# Changes to a minibinder against a bacterial CENP-V/GFA protein

The target is a bacterial CENP-V/GFA domain-containing protein.

Target sequence: MNHSLEGSCQCGEVHYQIKGEPLVLYRCHCTECQKQSGSGFGMSMWVRNDDFKILRGSLKHFQRTADSGGKMECFFCGNCGVRIYHKTLNKKRDYIVLKPGTLHNTQALQPTADIWLKSKQAWFVPPDETDHFEGPPDFKEFLET

Starting binder sequence: GRSLRRHSREEIRDFFFDAMQFFARIILRRRRGFENLDEALDYFADDEGFDLFVAFFAEQLDEDLVEALRELIRDR

Backbone model:
């Protein structure tokens, strides 16, 4: 069965389509994702680049550098500011990380994991059905010990 | 990187294996991760798996760590 989902920014100038099955959907509770979403967490839906298509409009982007030096390119609507997806600046770029709240139908979204729970907002209680992680392994801490 | 000079090859291997298990549980949705390090290294010897791992940890990996991972895979 073929699946095709569509989404858009808040103002409607940018429309996109994804096809096929997303690789994974999770919530990230790190402070950068809280800042990006202006909320308790971000949601990340990994989609193959070849399965993602802009149907209308164009996105602006900015580059962000993590503390480790890793670089990411974040794509948003220049008119309304809504973030649609990001990519890493790695050479192959086979995947995008979609912000799935921009899909037209969000009721069926079912995250499978909650990561970076060590920095979650105190009020949030992760659902039992997701895999729970305090964080990814901490490369910075490892390098410093 | 200069920080890696303080760690034995075994310590670096163990840390990357922890990261590989985290990846396997989340991205590959393998509840128990890889069976062992050999299986994990074989998975990441493929360019698709390697590139996805680097993308997944992009905020935490610099070029020195990526090269250390390549050496680990090459020397398996």
């Amino acid at each position: 069965m073929n699946h095709s989902l569509e989404g858009s920014c808040q103002c409607g100038e940018v429309h996109y389509q994804i096809k096929g099955e997303p690789l994974v959907l999770y919530r990230c509770h790190c402070t950068e994702c809280q800042k990006q979403s202006g909320s308790g967490f971000g949601m990340s839906m990994w989609v193959r680049n070849d399965d993602f298509k802009i149907l209308r409009g164009s996105l602006k982007h900015f580059q962000r550098t993590a503390d480790s030096g890793g670089k990411m390119e974040c794509f948003f609507c220049g008119n309304c500011g809504v973030r649609i997806y990001h990519k890493t600046l790695n050479k192959k770029r086979d995947y995008i990380v979609l912000k799935p709240g921009t899909l037209h139908n969000t009721q069926a979204l079912q995250p499978t994991a909650d990561i970076w729970l060590k920095s979650k907002q105190a009020w949030f209680v992760p659902p039992d059905e997701t895999d729970h992680f305090e964080g990814p392994p901490d490369f910075k801490e490892f390098l410093e010990t | 990187g200069r920080s890696l000079r303080r760690h034995s090859r075994e310590e670096i291997r163990d840390f990357f294996f922890d990261a590989m298990q985290f990846f396997a549980r989340i991205i590959l949705r393998r509840r128990r991760g890889f069976e062992n390090l050999d299986e994990a290294l074989d998975y990441f010897a493929d360019d698709e798996g390697f590139d996805l791992f680097v993308a997944f940890f992009a905020e935490q990996l610099d070029e020195d760590l990526v090269e250390a991972l390549r050496e680990l895979i090459r020397d398996r």

All structures and effects described here are predictions from a model, and none has been checked by experiment.

1. The first variant changes binder histidine 7 to lysine, and predicted affinity increases. His7, in a loop, touches target Phe142 and hydrogen-bonds to its backbone. Lysine keeps both interactions, reaches target Leu143 and adds a hydrogen bond to the backbone of Thr145, probably because it is longer and more flexible. The change is carried forward.

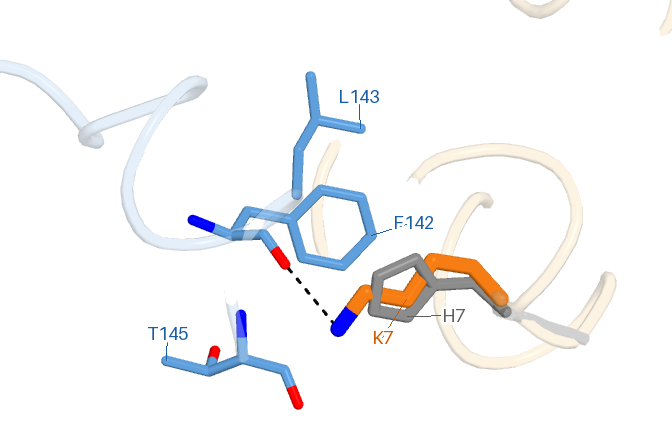
Histidine 7 to lysine beside Phe142, Leu143 and Thr145, with the old side chain gray, the new one orange and target residues blue. Throughout, dashed lines are the polar contacts of just the one model drawn; the text goes by what most predictions agree on, which may be fewer bonds.

2. Changing glutamate 48 to lysine and phenylalanine 56 to glutamine makes predicted binding much weaker than for the best design so far. No reliable pose emerges. In the binder's fourth helix, Glu48 forms a salt bridge with target Arg48, while Phe56 rests against target Tyr26 and Trp46. Reversing the charge or losing the ring could each be responsible.

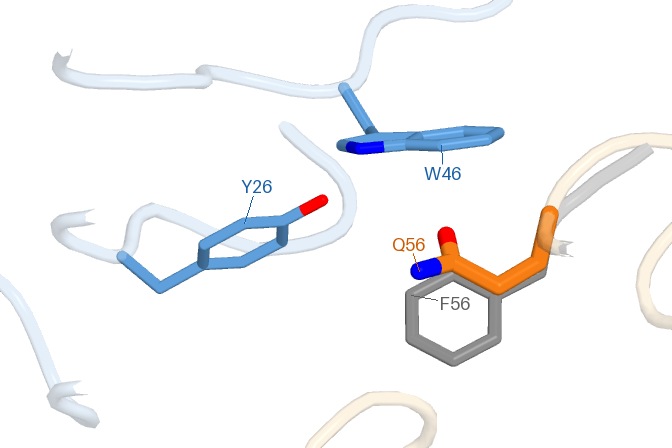
Phenylalanine 56 to glutamine, overlaid on the earlier pose, with target Tyr26 and Trp46.

3. With aspartate 18 changed to glutamate and aspartate 62 to phenylalanine, the variant is expected to be a far weaker binder, and its placement is uncertain. The original residues only graze target Pro137 and Ser68, respectively, so their contacts do not explain the loss.

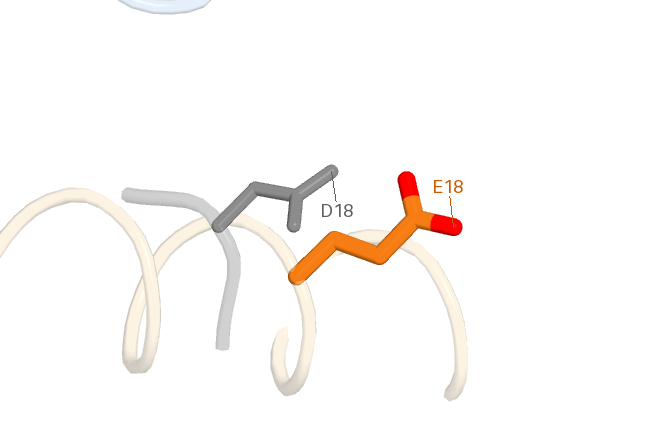
Aspartate 18 to glutamate, overlaid on the earlier pose, with no target residue near enough to draw.

4. For alanine 19 to histidine, the predicted effect is negative. Ala19, in the binder's second helix, sits against target Pro137 and Phe139. Histidine adds contact with Pro136 and a hydrogen bond to the Pro137 backbone, but binder Phe22 loses Pro137 and binder Gln60 loses its hydrogen bonds to the target backbone. The larger side chain seems to crowd its neighbours.

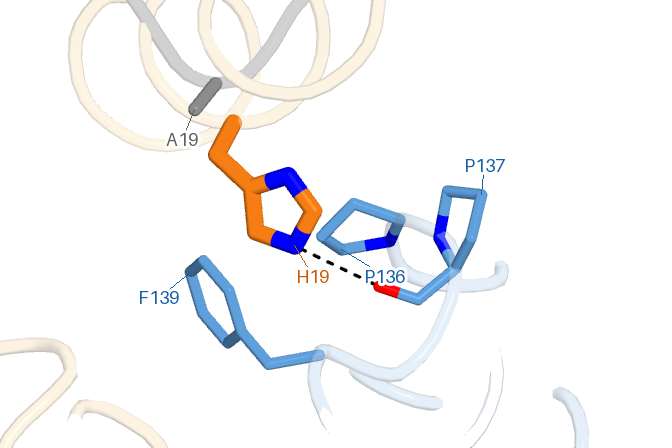
Alanine 19 to histidine, with target Pro136, Pro137 and Phe139.

5. Changing glutamate 59 to proline leaves predicted affinity about the same. This loop position gives up a salt bridge with target Arg64 and contact with Ala66, while keeping Met72 and a backbone hydrogen bond to Ser68. That salt bridge appears dispensable. The change is not kept.

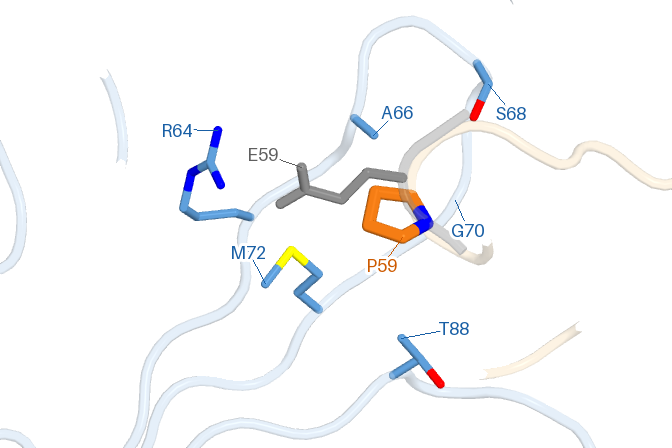
Glutamate 59 to proline, with target residues including Arg64, Ala66, Ser68 and Met72.

6. Isoleucine 26 to phenylalanine makes little difference to predicted binding. Both residues touch target Tyr26 and Phe133, and the ring also reaches Val24, Ala113 and Ile115. However, binder Phe22 loses target Ile115 and Gly135, and binder Leu52 loses target Trp46, so gains and losses may cancel. Isoleucine stays.

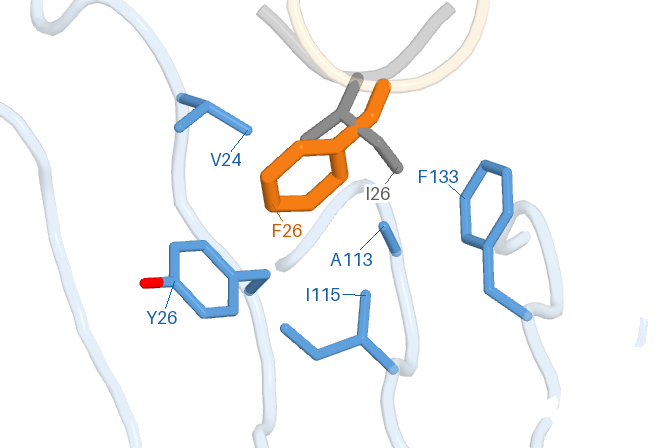
Isoleucine 26 to phenylalanine, with target Val24, Tyr26, Ala113, Ile115 and Phe133.

7. A variant changing isoleucine 27 to arginine and aspartate 47 to glutamate is predicted to bind more tightly. Arg27 keeps the contact with target Leu23, although its positive charge lies near target Arg48. Position 47 has no stable contact before or after. Elsewhere, binder Arg25 gains a salt bridge with target Asp131, and binder Arg29 hydrogen-bonds to the Leu23 backbone. The benefit may be indirect and cannot be assigned to either change. Both are carried forward.

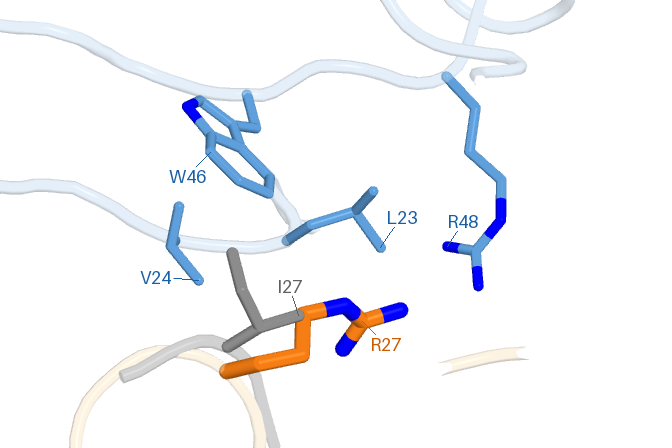
Isoleucine 27 to arginine, with target Leu23, Val24, Trp46 and Arg48.

8. When glutamate 11 is changed to asparagine, predicted affinity decreases sharply. Glu11, in the second helix, lies against target Phe142, and the variant has no dependable pose. Asparagine is shorter and uncharged, and either difference might matter.

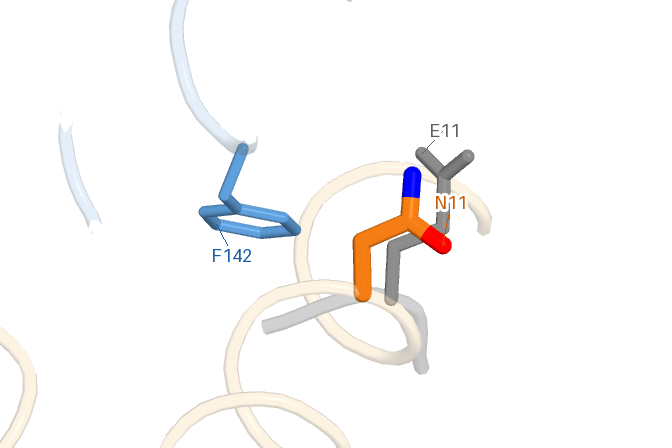
Glutamate 11 to asparagine, overlaid on the earlier pose, with target Phe142.

9. Changing glutamate 11 to glutamine and aspartate 14 to glutamate gives weaker predicted binding. Gln11 only brushes target Phe142, and position 14 makes no lasting contact in either form. Glutamine matches glutamate in length, which hints that the charge matters, though the second change clouds the comparison.

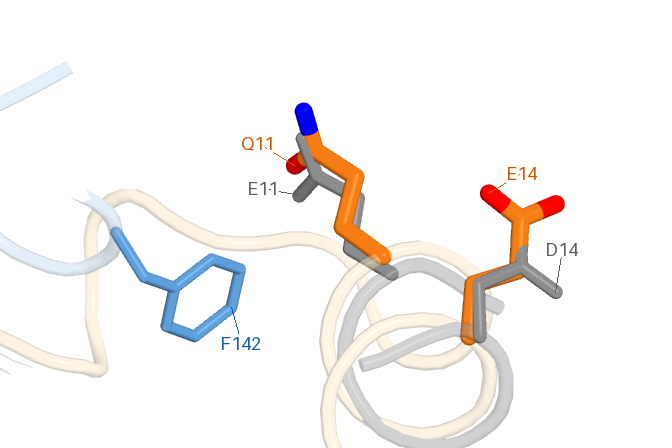
Glutamate 11 to glutamine and aspartate 14 to glutamate, with target Phe142.

10. The predicted effect of leucine 4 to glutamine together with alanine 58 to isoleucine is strongly negative, and the binder cannot be placed reliably. Leu4, in the first helix, makes a hydrophobic contact with target Leu143. Ala58 sits against target Asn90 and hydrogen-bonds to it through its own backbone. Polarity at the first site or bulk at the second could be the cause.

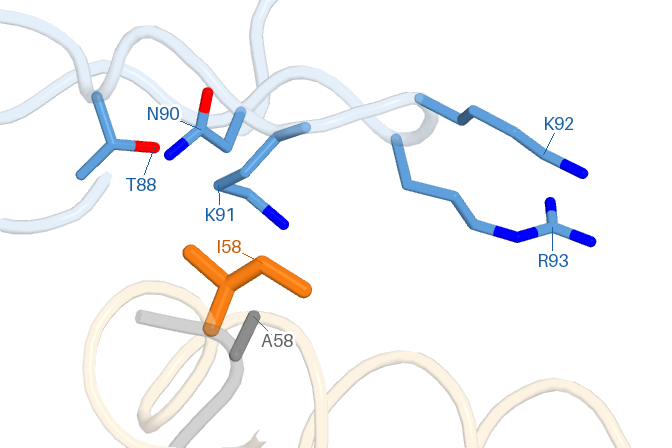
Alanine 58 to isoleucine, with target Thr88, Asn90, Lys91, Lys92 and Arg93.

11. With glutamate 11 changed to leucine, the variant is predicted to bind much more weakly. Despite being hydrophobic, leucine hardly meets target Phe142, and new contacts elsewhere, including a salt bridge from binder Arg31 to target Asp131, do not compensate. All three replacements remove the negative charge, which may help organize the binder itself.

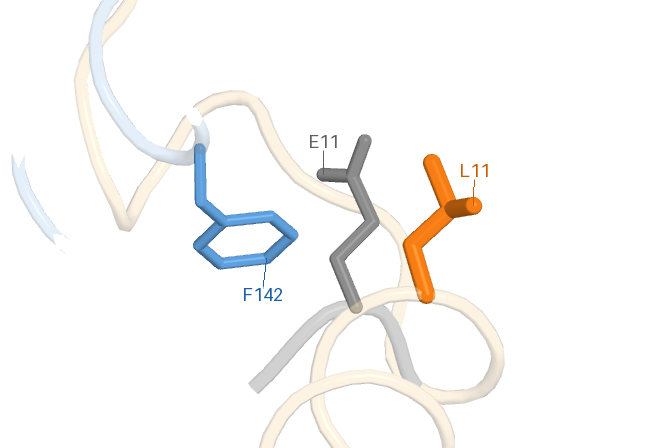
Glutamate 11 to leucine, with target Phe142.

12. Lysine 7 to serine brings a large decrease in predicted affinity, and the model settles on no clear pose. Serine is probably too short to reproduce lysine's hydrogen bonds to the backbone of target Phe142 and Thr145, or its contact with Leu143.

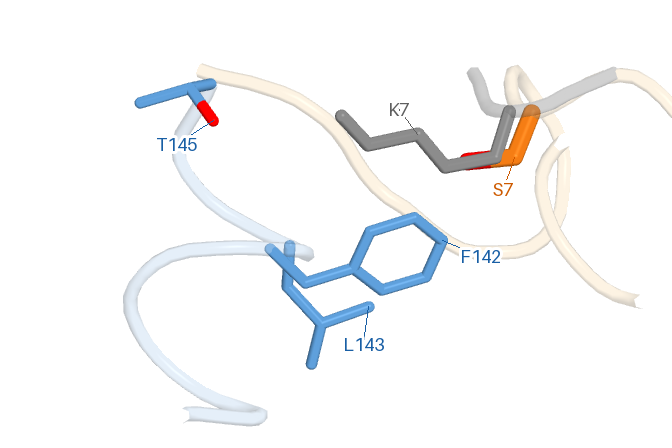
Lysine 7 to serine, overlaid on the earlier pose, with target Phe142, Leu143 and Thr145.

13. Changing phenylalanine 22 to valine yields what is expected to be a much weaker binder. From the second helix, the ring spans target Ile115, Phe133, Pro136 and Pro137. Valine reaches only Ile115 and Pro136, the pose shifts, and binder Arg25 loses its salt bridge with target Asp131. Valine seems too small for this hydrophobic patch.

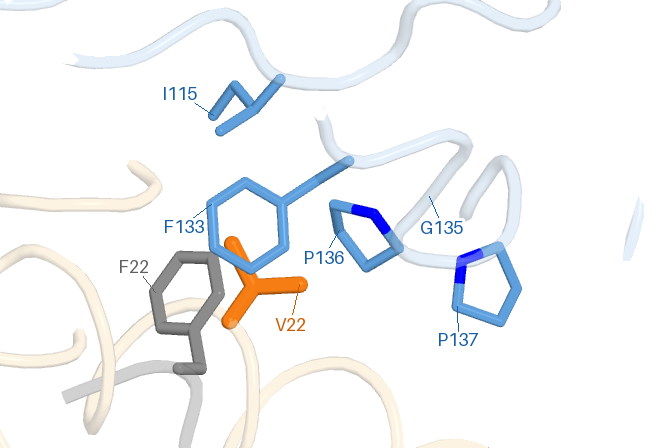
Phenylalanine 22 to valine, with target Ile115, Phe133, Gly135, Pro136 and Pro137.

14. For phenylalanine 22 to leucine, predicted binding is far weaker, with no trustworthy pose. Leucine is larger than valine and also hydrophobic, so the patch appears to favor a broad, flat ring, which can lie well against prolines and other aromatic residues.

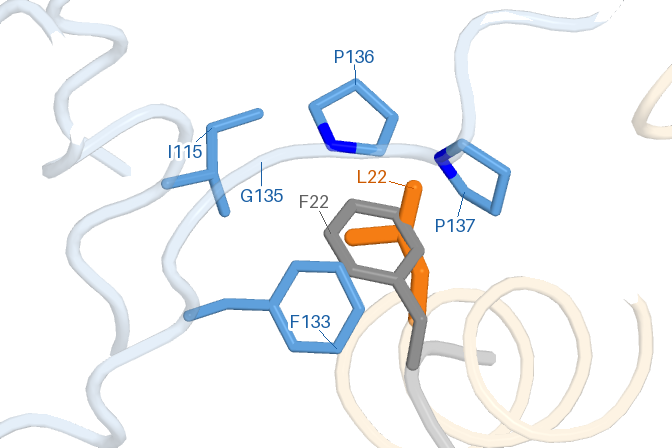
Phenylalanine 22 to leucine, with target Ile115, Phe133, Gly135, Pro136 and Pro137.

15. Changing phenylalanine 15 to methionine and leucine 61 to methionine greatly decreases predicted affinity and leaves the pose unresolved. Phe15 covers target Pro137, Asp138, Phe139 and Phe142, while Leu61 meets Phe139 from a loop. Flexible methionines may fit this surface less snugly, but the two effects cannot be separated.

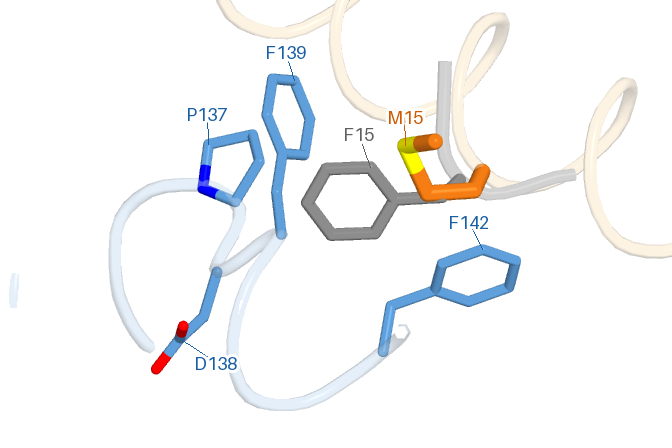
Phenylalanine 15 to methionine, with target Pro137, Asp138, Phe139 and Phe142.

16. Glutamate 59 to aspartate has a positive predicted effect. In the best design so far, Glu59 touches target Gly70 and hydrogen-bonds to Thr88. Aspartate keeps both interactions and adds a salt bridge with target Arg93, suggesting that the shorter side chain places the charge better. Binder Ala55 also gains contact with target Lys92, though binder Glu11 loses target Phe142. The change is carried forward.

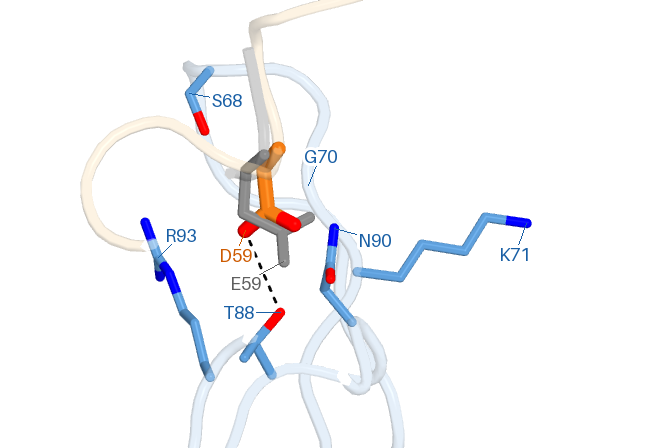
Glutamate 59 to aspartate, with target residues including Gly70, Thr88 and Arg93.

17. With aspartate 18 changed to serine and alanine 19 to methionine, the variant is predicted to bind far more weakly. Position 18 remains at the edge of target Pro137. Met19 touches Pro137 and Phe139 as alanine does, but binder Phe57 loses Phe139. This resembles the crowding inferred for histidine 19, although removing Asp18 could also contribute.

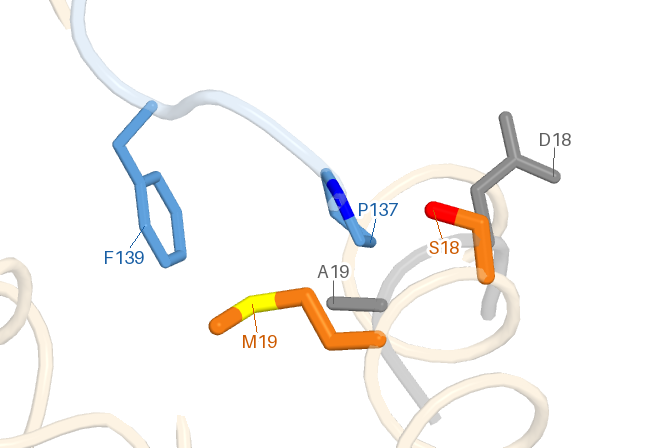
Aspartate 18 to serine and alanine 19 to methionine, with target Pro137 and Phe139.

18. Phenylalanine 22 to glutamate makes predicted binding much weaker, and no convincing pose is found. The change removes the ring and would put a charge against nonpolar target Ile115, Phe133, Pro136 and Pro137. The outcome again suggests a need for an aromatic side chain.

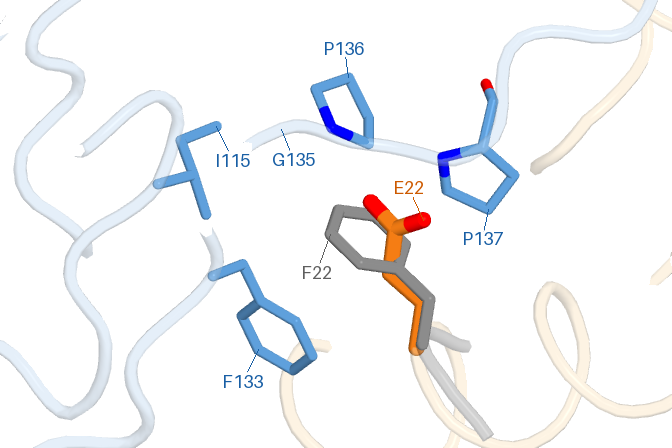
Phenylalanine 22 to glutamate, overlaid on the earlier pose, with target Ile115, Phe133, Gly135, Pro136 and Pro137.

19. After arginine 25 is changed to serine, predicted affinity is essentially unchanged. Serine still touches target Asp131 and Phe133, and a hydrogen bond to Asp131 replaces the salt bridge. A positive charge therefore seems optional at this position in the second helix. The change is not kept.

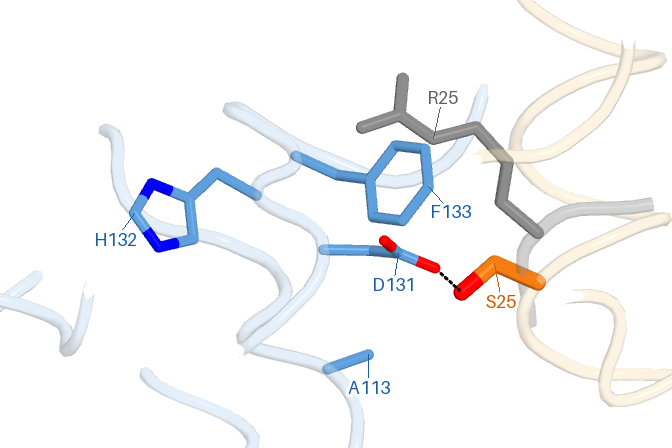
Arginine 25 to serine, with target Ala113, Asp131, His132 and Phe133.

The best design overall is variant 16, which combines histidine 7 to lysine, isoleucine 27 to arginine, aspartate 47 to glutamate and glutamate 59 to aspartate. It is expected to be a much stronger binder than the starting design, and its interface is predicted with confidence.

Final binder sequence: GRSLRRKSREEIRDFFFDAMQFFARIRLRRRRGFENLDEALDYFADEEGFDLFVAFFADQLDEDLVEALRELIRDR

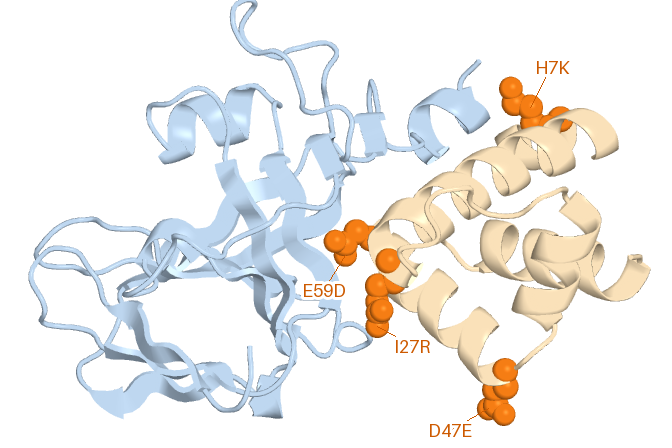
The final complex, with the target pale blue, the binder pale orange and side chains that differ from the start as orange spheres.

The predictions favor a binder that covers the target's hydrophobic surface with well-fitted side chains. The clearest preference is phenylalanine at binder position 22, against target Ile115, Phe133, Pro136 and Pro137. Binder Phe15 and Leu61 meet target Phe139, binder Leu4 meets target Leu143, and binder Phe56 meets target Trp46. These four seem worth keeping, although each is tested only alongside another change.

Around this core, the predictions favor a long lysine at binder position 7, reaching the backbone of target Phe142 and Thr145, and a short aspartate at 59, engaging target Thr88 and Arg93. Arg27 and Glu47 are favored as a pair. Position 19 appears best kept small, and position 11 best kept as glutamate, for reasons its contacts leave unclear. Position 25 tolerates serine, and 26 tolerates phenylalanine. The predictions argue against losing the ring at 22, shortening 7, neutralizing 11, or adding bulk at 19, where extra contacts seem to come at the expense of neighbouring ones.